The target is an AMMECR1 domain-containing protein.

Target sequence: MHEVVRKTLQIYLRERRVLGHSDFPQDDLSYLNEKNAVFVTLYFGGKVIASQGRINCKKENTLYECVDLALACLTDPRFAENLKNPDLLDQINIRVDTFAPSSRRILRNISELNVRDEGIIFLSQNLGKLSVILPNMIKENPTSEAYFELAKQKAGISAELTNADYVIYALKTTVSSDF

Starting minibinder sequence: MSEEEEEKELRKLVKKILKVLDELGITPEEFLKDEKLIKFFLNQVFRVLGKRKSKKAQKRLRKKLIKLIKEAANQ

Co-folded model of the target and the binder:
């Protein structure tokens, strides 16, 4: 899956062409028969320079969802700040998370999170404030509380919340990466 | 707020709720079985409508919310 992202970015930056299913090898065509959620994370120099994803697949299939989200990464301000020269694309690292509906489970409280292999979907007190922290994104002292506070921070929430002010889900992902 | 104005605002909020459910990949049918999500969105409805959360108001708006979500599920 991370190869789909790399090829999509390379061809778009060179030719301004959006790839279709005929542009990918036979091994990638199984994604045409799936409709999974996709998150794309790009790294340069060990830091995140783009993160784009949807919890629910909006394109016809997982392959086209991945293509669309790869292109969406070009709109991240951190991408332009770090890749002034498209020739530097060779130096990025790519992570793609995919997840099926069955990987999501509602939590009564954050302590139910298995920090070893789960991420969090956080739906906050204002309609439309939603954030996602993918599995294994906190490397030092990964606690369920650290995931909760990071999800609040990404949603732009600094206030204390009562249990009625949010909903949290745990999720597992399948990871494809070049590192 | 008049009852008619309240109904208009509630329908706007239901549209926003349905958009969030769609972003999460949750069907209206699944939502109606999820007490925590119902309570969460009901709490947001009270906040937006500026109403006190009396037990009568909670029961009435909960019934209206569920009715409107069911209507959307049948369309």
């Amino acid at each position: 899956m991370h190869e789909v992202v790399r090829k999509t970015l390379q061809i778009y930056l060179r030719e301004r062409r959006v790839l279709g299913h005929s542009d990918f090898p036979q091994d990638d065509l199984s994604y045409l028969n799936e409709k999974n959620a996709v998150f794309v994370t790009l790294y340069f120099g060990g830091k995140v320079i783009a993160s784009q994803g949807r919890i629910n697949c909006k394109k016809e299939n997982t392959l086209y969802e991945c293509v669309d989200l790869a292109l969406a990464c070009l709109t991240d301000p951190r991408f332009a700040e770090n890749l002034k020269n498209p020739d530097l694309l060779d130096q990025i690292n790519i992570r793609v998370d995919t997840f099926a509906p069955s990987s999501r489970r509602i939590l009564r409280n954050i302590s139910e999170l298995n920090v070893r292999d789960e991420g969090i979907i956080f739906l906050s007190q204002n309609l439309g404030k939603l954030s996602v922290i993918l599995p294994n994104m906190i490397k030092e002292n990964p606690t369920s509380e650290a995931y909760f506070e990071l999800a609040k921070q990404k949603a732009g929430i600094s206030a204390e919340l009562t249990n009625a002010d949010y909903v949290i889900y745990a999720l597992k992902t399948t990871v494809s990466s070049d590192f | 707020m008049s009852e008619e104005e309240e109904e208009k605002e509630l329908r706007k909020l239901v549209k926003k709720i349905l958009k969030v459910l769609d972003e999460l990949g949750i069907t209206p049918e699944e939502f109606l079985k999820d007490e925590k999500l119902i309570k969460f969105f009901l709490n947001q409805v009270f906040r937006v409508l500026g109403k006190r959360k009396s037990k009568k108001a909670q029961k009435r708006l909960r019934k209206k919310l569920i009715k409107l979500i069911k209507e959307a599920a049948n369309q």

Every structure and binding outcome here is a computed prediction, and none has been measured.

Problem: The starting binder is our template, meaning the best design so far. Were it to carry the swap Gln44 to Asn, how would it fare against the target?

Solution: It is predicted to be on par with the template. Gln44, in the binder's third helix, rests against the target's Gln125 and Leu127 and hydrogen bonds to the Gln125 backbone. Asn, one carbon shorter, keeps the packing but loses the bond, while binder Arg47 gains a contact with Gln125. That hydrogen bond seems dispensable. The template stays.

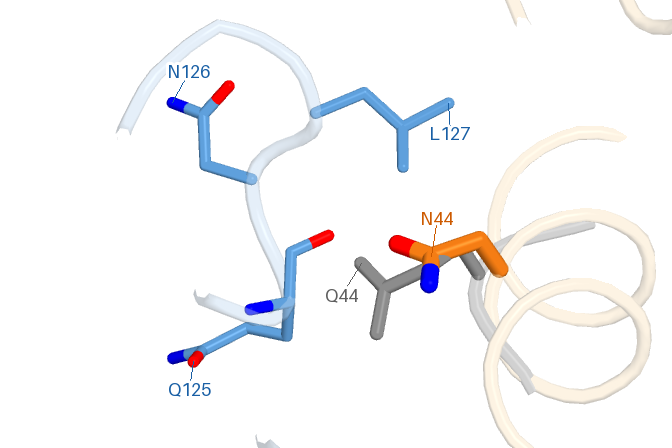
Gln44 to Asn beside target Gln125, Asn126 and Leu127, with the old side chain gray, the new one orange and target residues blue. Only one of the repeated predictions is pictured each time, with dashes for its possible hydrogen bonds; the text goes by what most predictions agree on, which may be fewer bonds.

Problem: True or false: swapping Lys36 to Ile, Gln44 to Asn and Val45 to Ile would cost the binder some binding.

Solution: False; it gains predicted binding. Lys36, in the third helix, lies against target Ile106 and Val167 and hydrogen bonds to Asn163. Ile36 keeps only the Ile106 contact, a natural pairing of nonpolar side chains. Asn44 just grazes the target, position 45 has no stable contact before or after, and binder Val20 now meets target Leu127. Since Asn44 alone is neutral, Ile36 is a plausible contributor, but its effect cannot be separated from that of Ile45. All three swaps enter the template.

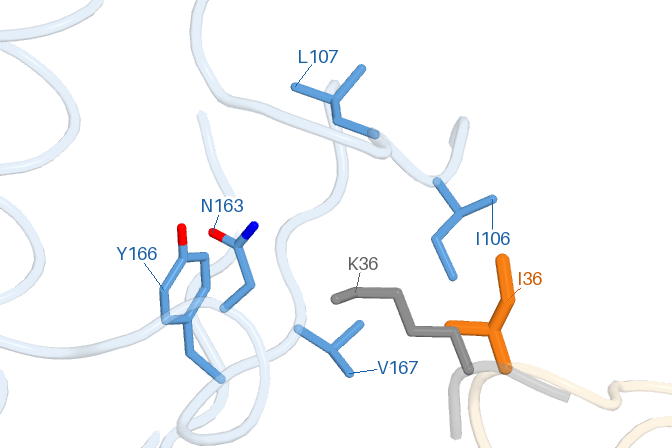
Lys36 to Ile near target Ile106, Asn163 and Val167.

Problem: Frankly, is the combination of Asp22 to Arg, Ile26 to Lys and Leu37 to Phe bad news for binding?

Solution: Yes, predicted binding suffers badly, and the mutant cannot be placed reliably on the target. In the template, Asp22 of the first helix forms a salt bridge with target Lys58 and a backbone hydrogen bond with Asn56. The binder's loop residue Ile26 leans on target Arg104, and its Leu37 on target Val167. Two swaps thus put positive charges beside positive target residues. Repulsion is a reasonable guess, though the bulkier Phe37 may also matter. The template stays.

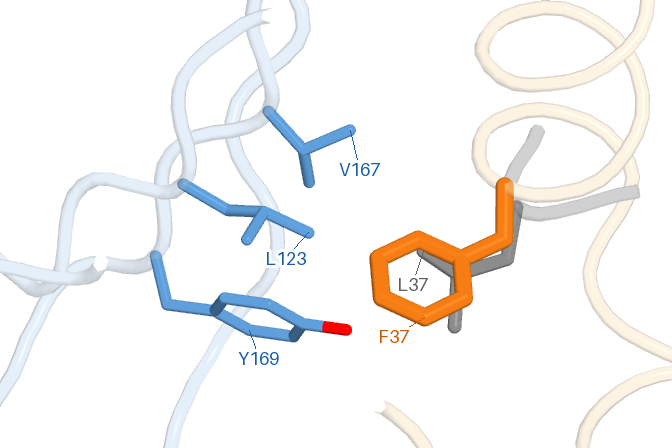
Leu37 to Phe near target Leu123, Val167 and Tyr169.

Problem: Is the mutant with Leu37 to Phe and Arg47 to Gln predicted to bind more strongly?

Solution: No, it is predicted to bind far more weakly. Both positions are in the third helix. Phe37 keeps target Val167 and adds Tyr169, and the binder's Leu24 and Asn44 gain packing too. However, Arg47 has a salt bridge to target Asp165, plus packing and a hydrogen bond with Gln125, whereas the shorter, uncharged Gln hardly reaches either. Losing these may outweigh the extra packing, although neither swap is tested alone. Neither is kept.

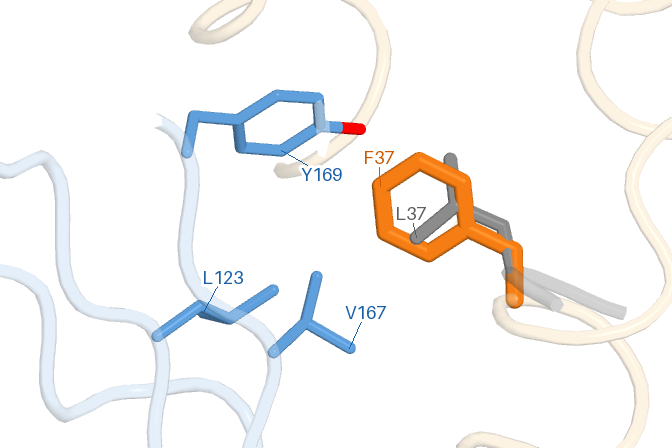
Leu37 to Phe with target Leu123, Val167 and Tyr169.

Problem: Is binding to the target enhanced by swapping Phe40 to Tyr?

Solution: No, predicted binding is essentially unaltered. Phe40 extends from the third helix into a patch formed by target Leu123, Ser124, Gln125, Tyr166 and Val167. Tyr occupies much the same place and hydrogen bonds to the Ser124 backbone. Other contacts shift both ways: binder Asn43 gains a hydrogen bond to the backbone of target Ala164, for instance, while binder Arg47 loses its bond to Gln125. Either ring appears to serve, and the template keeps Phe.

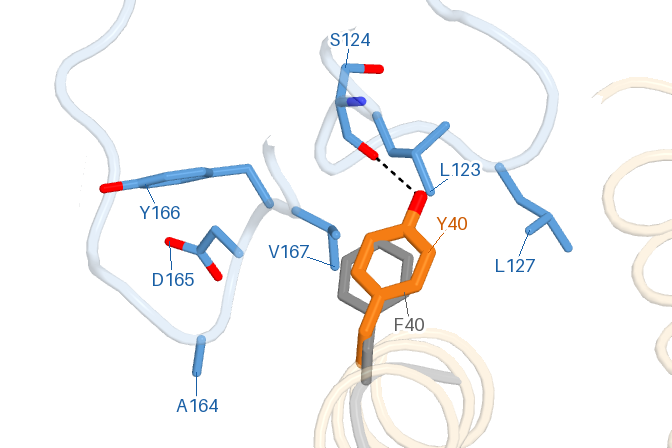
Phe40 to Tyr among target Leu123, Ser124, Tyr166 and Val167.

Problem: Were the binder to carry Leu24 to Lys and Gly25 to Arg, how would it fare relative to the template?

Solution: It is expected to fare far worse, and no trustworthy bound structure emerges. Leu24, at the end of the first helix, touches target Leu130, while Gly25 in the following loop skims target Asn56 and Arg104. Lys would bring a charge onto a nonpolar surface, and Arg would replace a tiny, flexible residue with a large positive one near Arg104. Either could be responsible, and both are dropped.

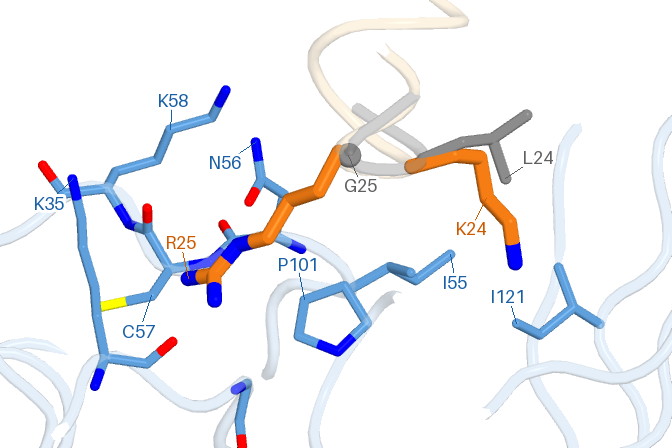
Leu24 to Lys and Gly25 to Arg, overlaid on the template's pose near target Ile55, Asn56 and Lys58.

Problem: True or false: Phe40 to Ser would cost the binder some of its binding.

Solution: True, much of the predicted binding is lost, and the binder's position becomes uncertain. Small, polar Ser cannot cover the surface that Phe spans between target Leu123 and Val167. Taken with the tolerated Tyr, this single swap suggests that a large ring at position 40 anchors the interface. Phe40 stays.

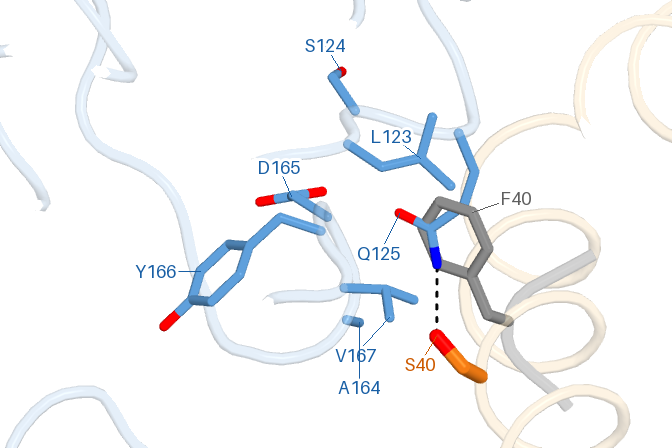
Phe40 to Ser among target Leu123, Gln125, Tyr166 and Val167.

Problem: Plainly put, is Leu24 to Ala together with Arg47 to Tyr bad news for binding?

Solution: Yes, computed binding drops steeply, with no dependable placement on the target. Ala is probably too short to replace Leu24 against target Leu130, and Tyr lacks the charge that pairs Arg47 with target Asp165. Two separate contact sites change at once, so the loss cannot be assigned to one. The template is unchanged.

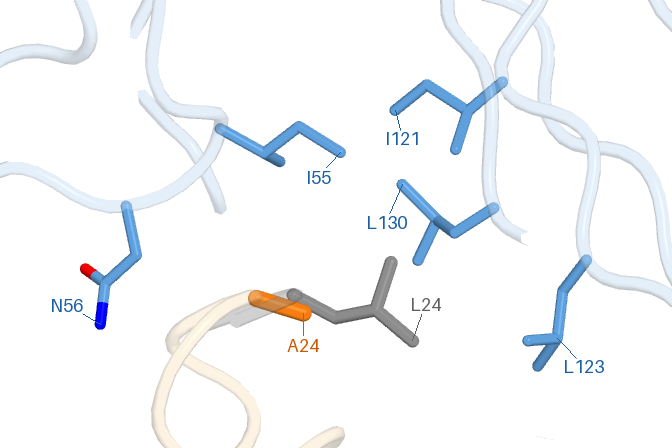
Leu24 to Ala, overlaid on the template's pose near target Ile55, Leu123 and Leu130.

Problem: Is the Leu24 to Tyr mutant predicted to bind the target more strongly?

Solution: No, its predicted binding is much weaker. Tyr actually touches more of the target, adding Ile55 and Leu123 to Leu130, and binder Leu37 gains target Ile106. Yet binder Ile26 comes away from target Arg104, and binder Arg47 loses its hydrogen bond to target Gln125. Perhaps the rigid, polar-tipped ring fits this nonpolar patch only by disturbing the rest of the interface. The template keeps Leu24.

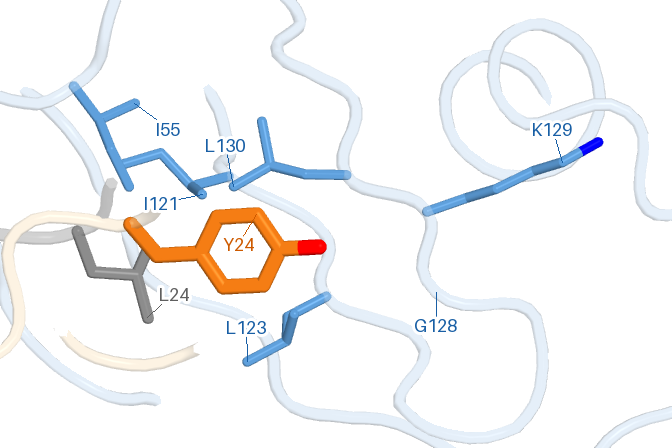
Leu24 to Tyr beside target Ile55, Leu123 and Leu130.

Problem: Is binding enhanced by swapping Asn44 to Arg?

Solution: Yes, predicted binding is enhanced. Asn44 only brushes target Gln125 and Leu127, whereas Arg lies against Gln125, although binder Arg47 gives up its hydrogen bond to that residue. No new salt bridge appears, so the benefit may come from the way the long side chain packs. Arg44 joins the template.

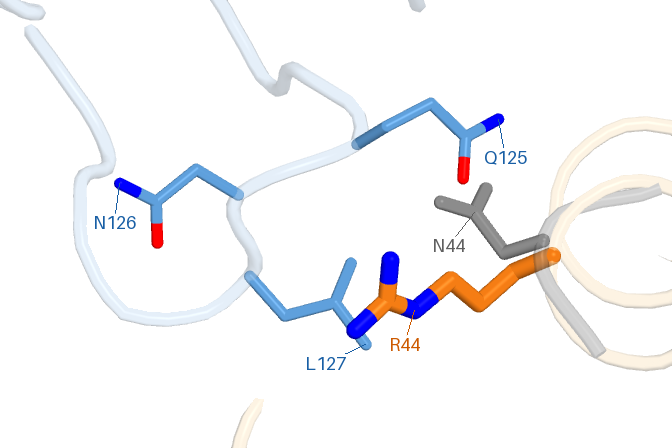
Asn44 to Arg beside target Gln125, Asn126 and Leu127.

Problem: Were the binder to carry Leu24 to Met and Pro28 to Leu, how would it compare with the template?

Solution: It is predicted to bind better. Met24 keeps target Leu130 and adds Ile55 and Tyr169. Being nonpolar and flexible, it may adapt to this patch in a way that Tyr cannot. Binder Asp22 gains a backbone hydrogen bond with target Lys58, and binder Asp34 bonds to Tyr169, while binder Leu37 loosens from target Val167. Position 28 has no lasting target contact with either residue, but replacing Pro could affect the second helix, so Met cannot take sole credit. Both swaps are carried forward.

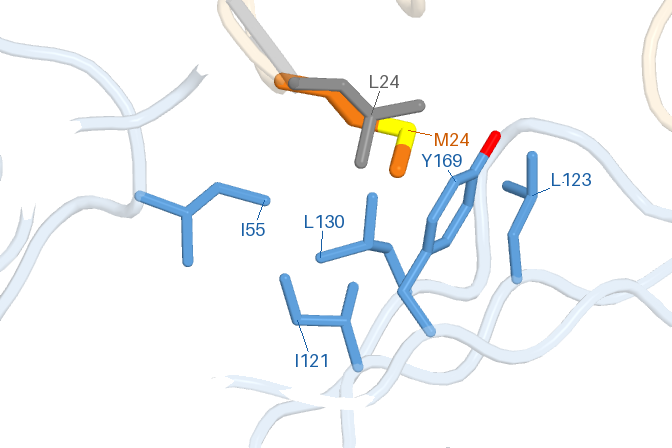
Leu24 to Met among target Ile55, Leu130 and Tyr169.

Problem: True or false: Asn43 to His with Arg44 to Asn would cost the binder some binding.

Solution: False; predicted binding is retained. Going back to Asn44 gives up that position's packing against target Gln125, and binder Ile36 loses target Arg108. In exchange, His43 settles on target Ala164, which Asn43 only skims, and binder Phe40 adds target Asp165. These changes may roughly cancel. The template keeps Asn43 and Arg44.

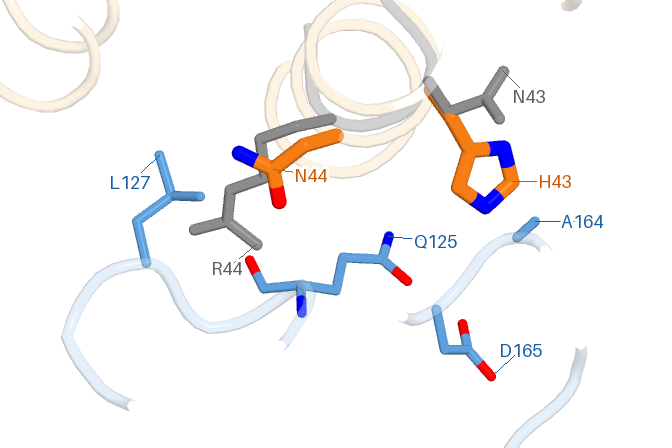
Arg44 to Asn and Asn43 to His near target Gln125, Leu127, Ala164 and Asp165.

Problem: Honestly, is Val48 to Asn bad news for binding?

Solution: No, the prediction is neutral. Position 48 lies in the third helix, and neither Val nor Asn stays in contact with the target, which probably explains the tolerance. Binder Arg44 gains a hydrogen bond to the backbone of target Gln125 without evident benefit, echoing how little that bond seems to matter for Gln44. The template stays.

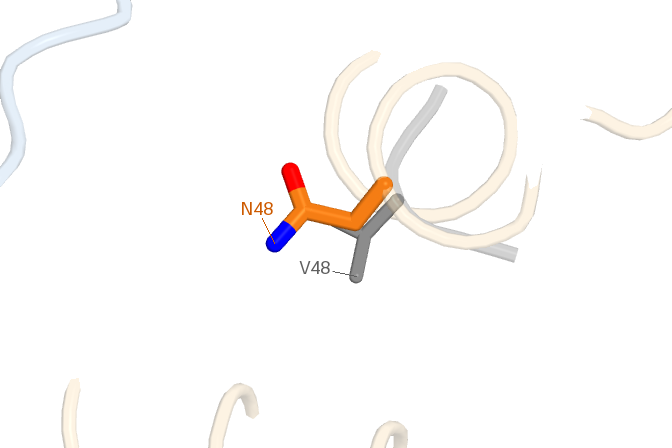
Val48 to Asn, with no target residue near enough to be drawn.

Problem: Is the mutant with Met24 to Lys and Leu37 to Ile predicted to bind more strongly?

Solution: No, it is expected to bind far more weakly, and its bound arrangement is unresolved. Lys resembles Met in length and flexibility but would carry a charge toward target Ile55, Leu130 and Tyr169. Leu37 touches the target only lightly in this template, and Ile is chemically similar, so Lys24 is the likelier cause, though this pair cannot prove it. Neither swap is kept.

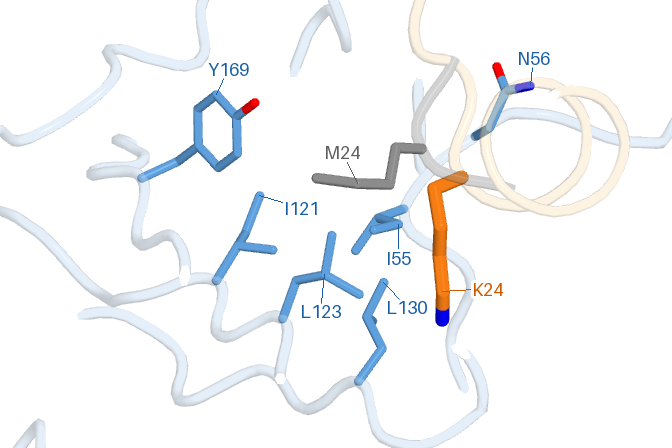
Met24 to Lys, overlaid on the template's pose near target Ile55, Leu130 and Tyr169.

Problem: Is binding to the target enhanced by Glu30 to Ile?

Solution: No, predicted binding is diminished. Glu30, in the second helix, forms a salt bridge with target Arg104, whereas Ile makes no stable contact. Binder Met24 gains a backbone hydrogen bond to Arg104 but loses target Ile55. Binder Ile26 also leaves Arg104, and binder Asp22 loses its backbone bond to target Lys58. The charge pair seems to help hold this whole side of the interface in place. Glu30 stays.

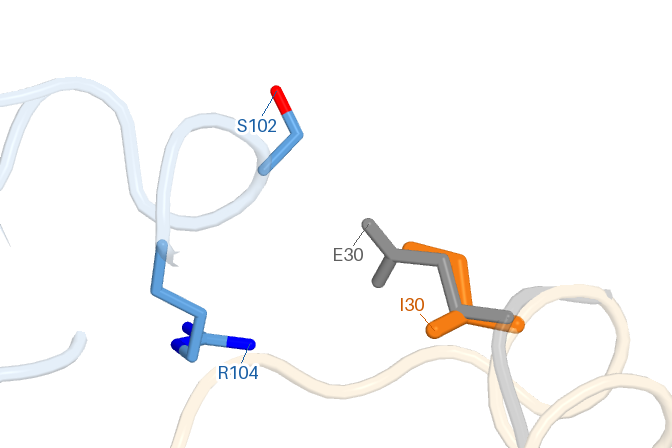
Glu30 to Ile beside target Ser102 and Arg104.

Problem: Were the binder to carry Met24 to Trp and Leu37 to Asp, how would it fare?

Solution: It is predicted to fare far worse than the template, with no convincing bound structure. Trp may be too bulky for the space Met occupies, in line with the Tyr result. Asp37 would meanwhile place a charge by the largely nonpolar target residues Leu123, Val167 and Tyr169. Either or both could do the damage, and the template is unchanged.

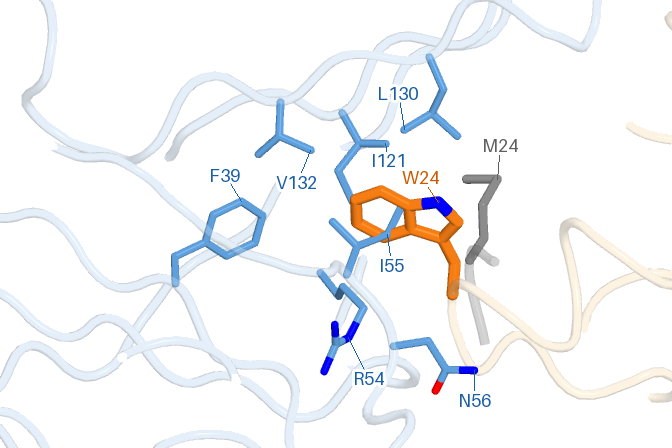
Met24 to Trp, overlaid on the template's pose near target Ile55, Ile121 and Leu130.

Problem: True or false: Ile17 to Leu, Ile26 to Leu and Phe41 to Tyr would together cost the binder some binding.

Solution: True, the predicted loss is large, and the mutant has no reliable position on the target. In the template, Phe41 of the third helix presses on target Leu127, Ile17 of the first helix grazes the same residue, and Ile26 rests on target Arg104. Altered branching or an added hydroxyl might spoil the fit, but the contacts do not explain so large an effect from such mild swaps. None is kept.

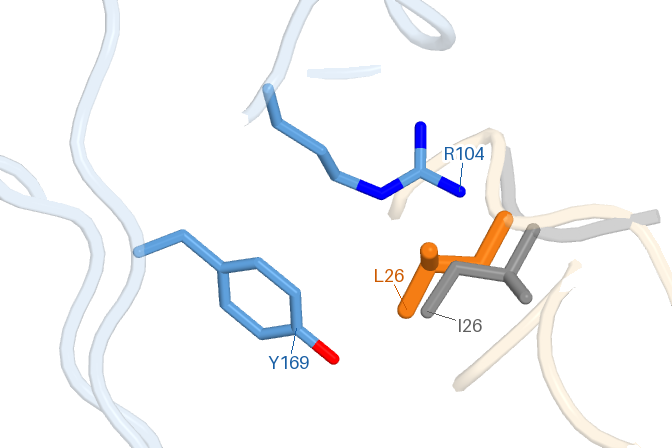
Ile26 to Leu, overlaid on the template's pose near target Arg104 and Tyr169.

Problem: Frankly, is Met24 to Asn with Gly25 to Arg bad news for binding?

Solution: Yes, modelled binding suffers greatly, and no clear bound arrangement is found. Short, polar Asn is an unlikely substitute for Met against target Ile55, Leu130 and Tyr169. Arg25 could also strain the binder's loop or repel target Arg104, but both mutants containing it change position 24 too, so its own effect is unknown. The template stays.

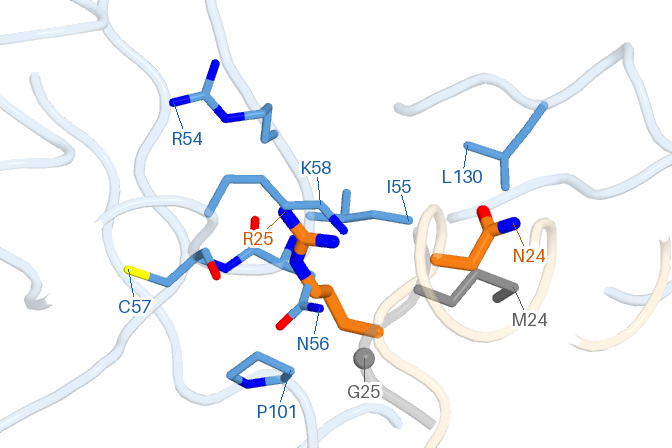
Met24 to Asn and Gly25 to Arg, overlaid on the template's pose near target Ile55, Asn56, Pro101 and Leu130.

The best design overall is this last template: MSEEEEEKELRKLVKKILKVLDEMGITLEEFLKDEILIKFFLNRIFRVLGKRKSKKAQKRLRKKLIKLIKEAANQ

It differs from the start by Leu24 to Met, Pro28 to Leu, Lys36 to Ile, Gln44 to Arg and Val45 to Ile. It is predicted to bind far better than the starting binder, with a confidently modelled interface.

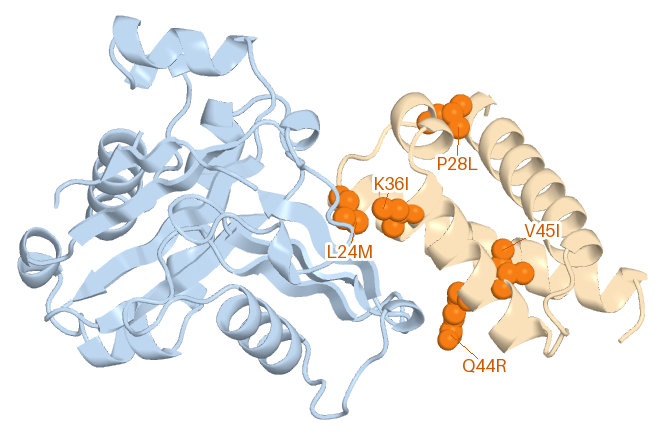
The final complex, with the target pale blue, the binder pale orange and side chains that differ from the start as orange spheres.

Against this target, the predictions favor a nonpolar center that fits closely. Binder position 40 wants an aromatic ring, Phe or Tyr, against target Leu123, Tyr166 and Val167. Position 24 does best with a medium-sized nonpolar side chain against target Leu130, either Leu or, in the best design, Met. The binder's Val20 and Phe41 cover target Leu127, and its Ile26 and Ile36 rest on target Arg104 and Ile106 respectively, though none of these four is tested alone.

Around that center, the predictions favor complementary charges: binder Glu30 with target Arg104, binder Asp22 with target Lys58, and binder Arg47 with target Asp165. Only the first pair is supported by a single swap. At position 44, Arg is preferred to Asn for packing against target Gln125.

The predictions argue against Ser at 40, Tyr at 24 and Ile in place of the acid at 30. Less directly, combined swaps warn against charged, polar, tiny or very bulky residues at 24, positive charges near target Lys58 and Arg104, and removal of binder Arg47. Extra contacts alone do not ensure better predicted binding, especially when a salt bridge is lost along the way.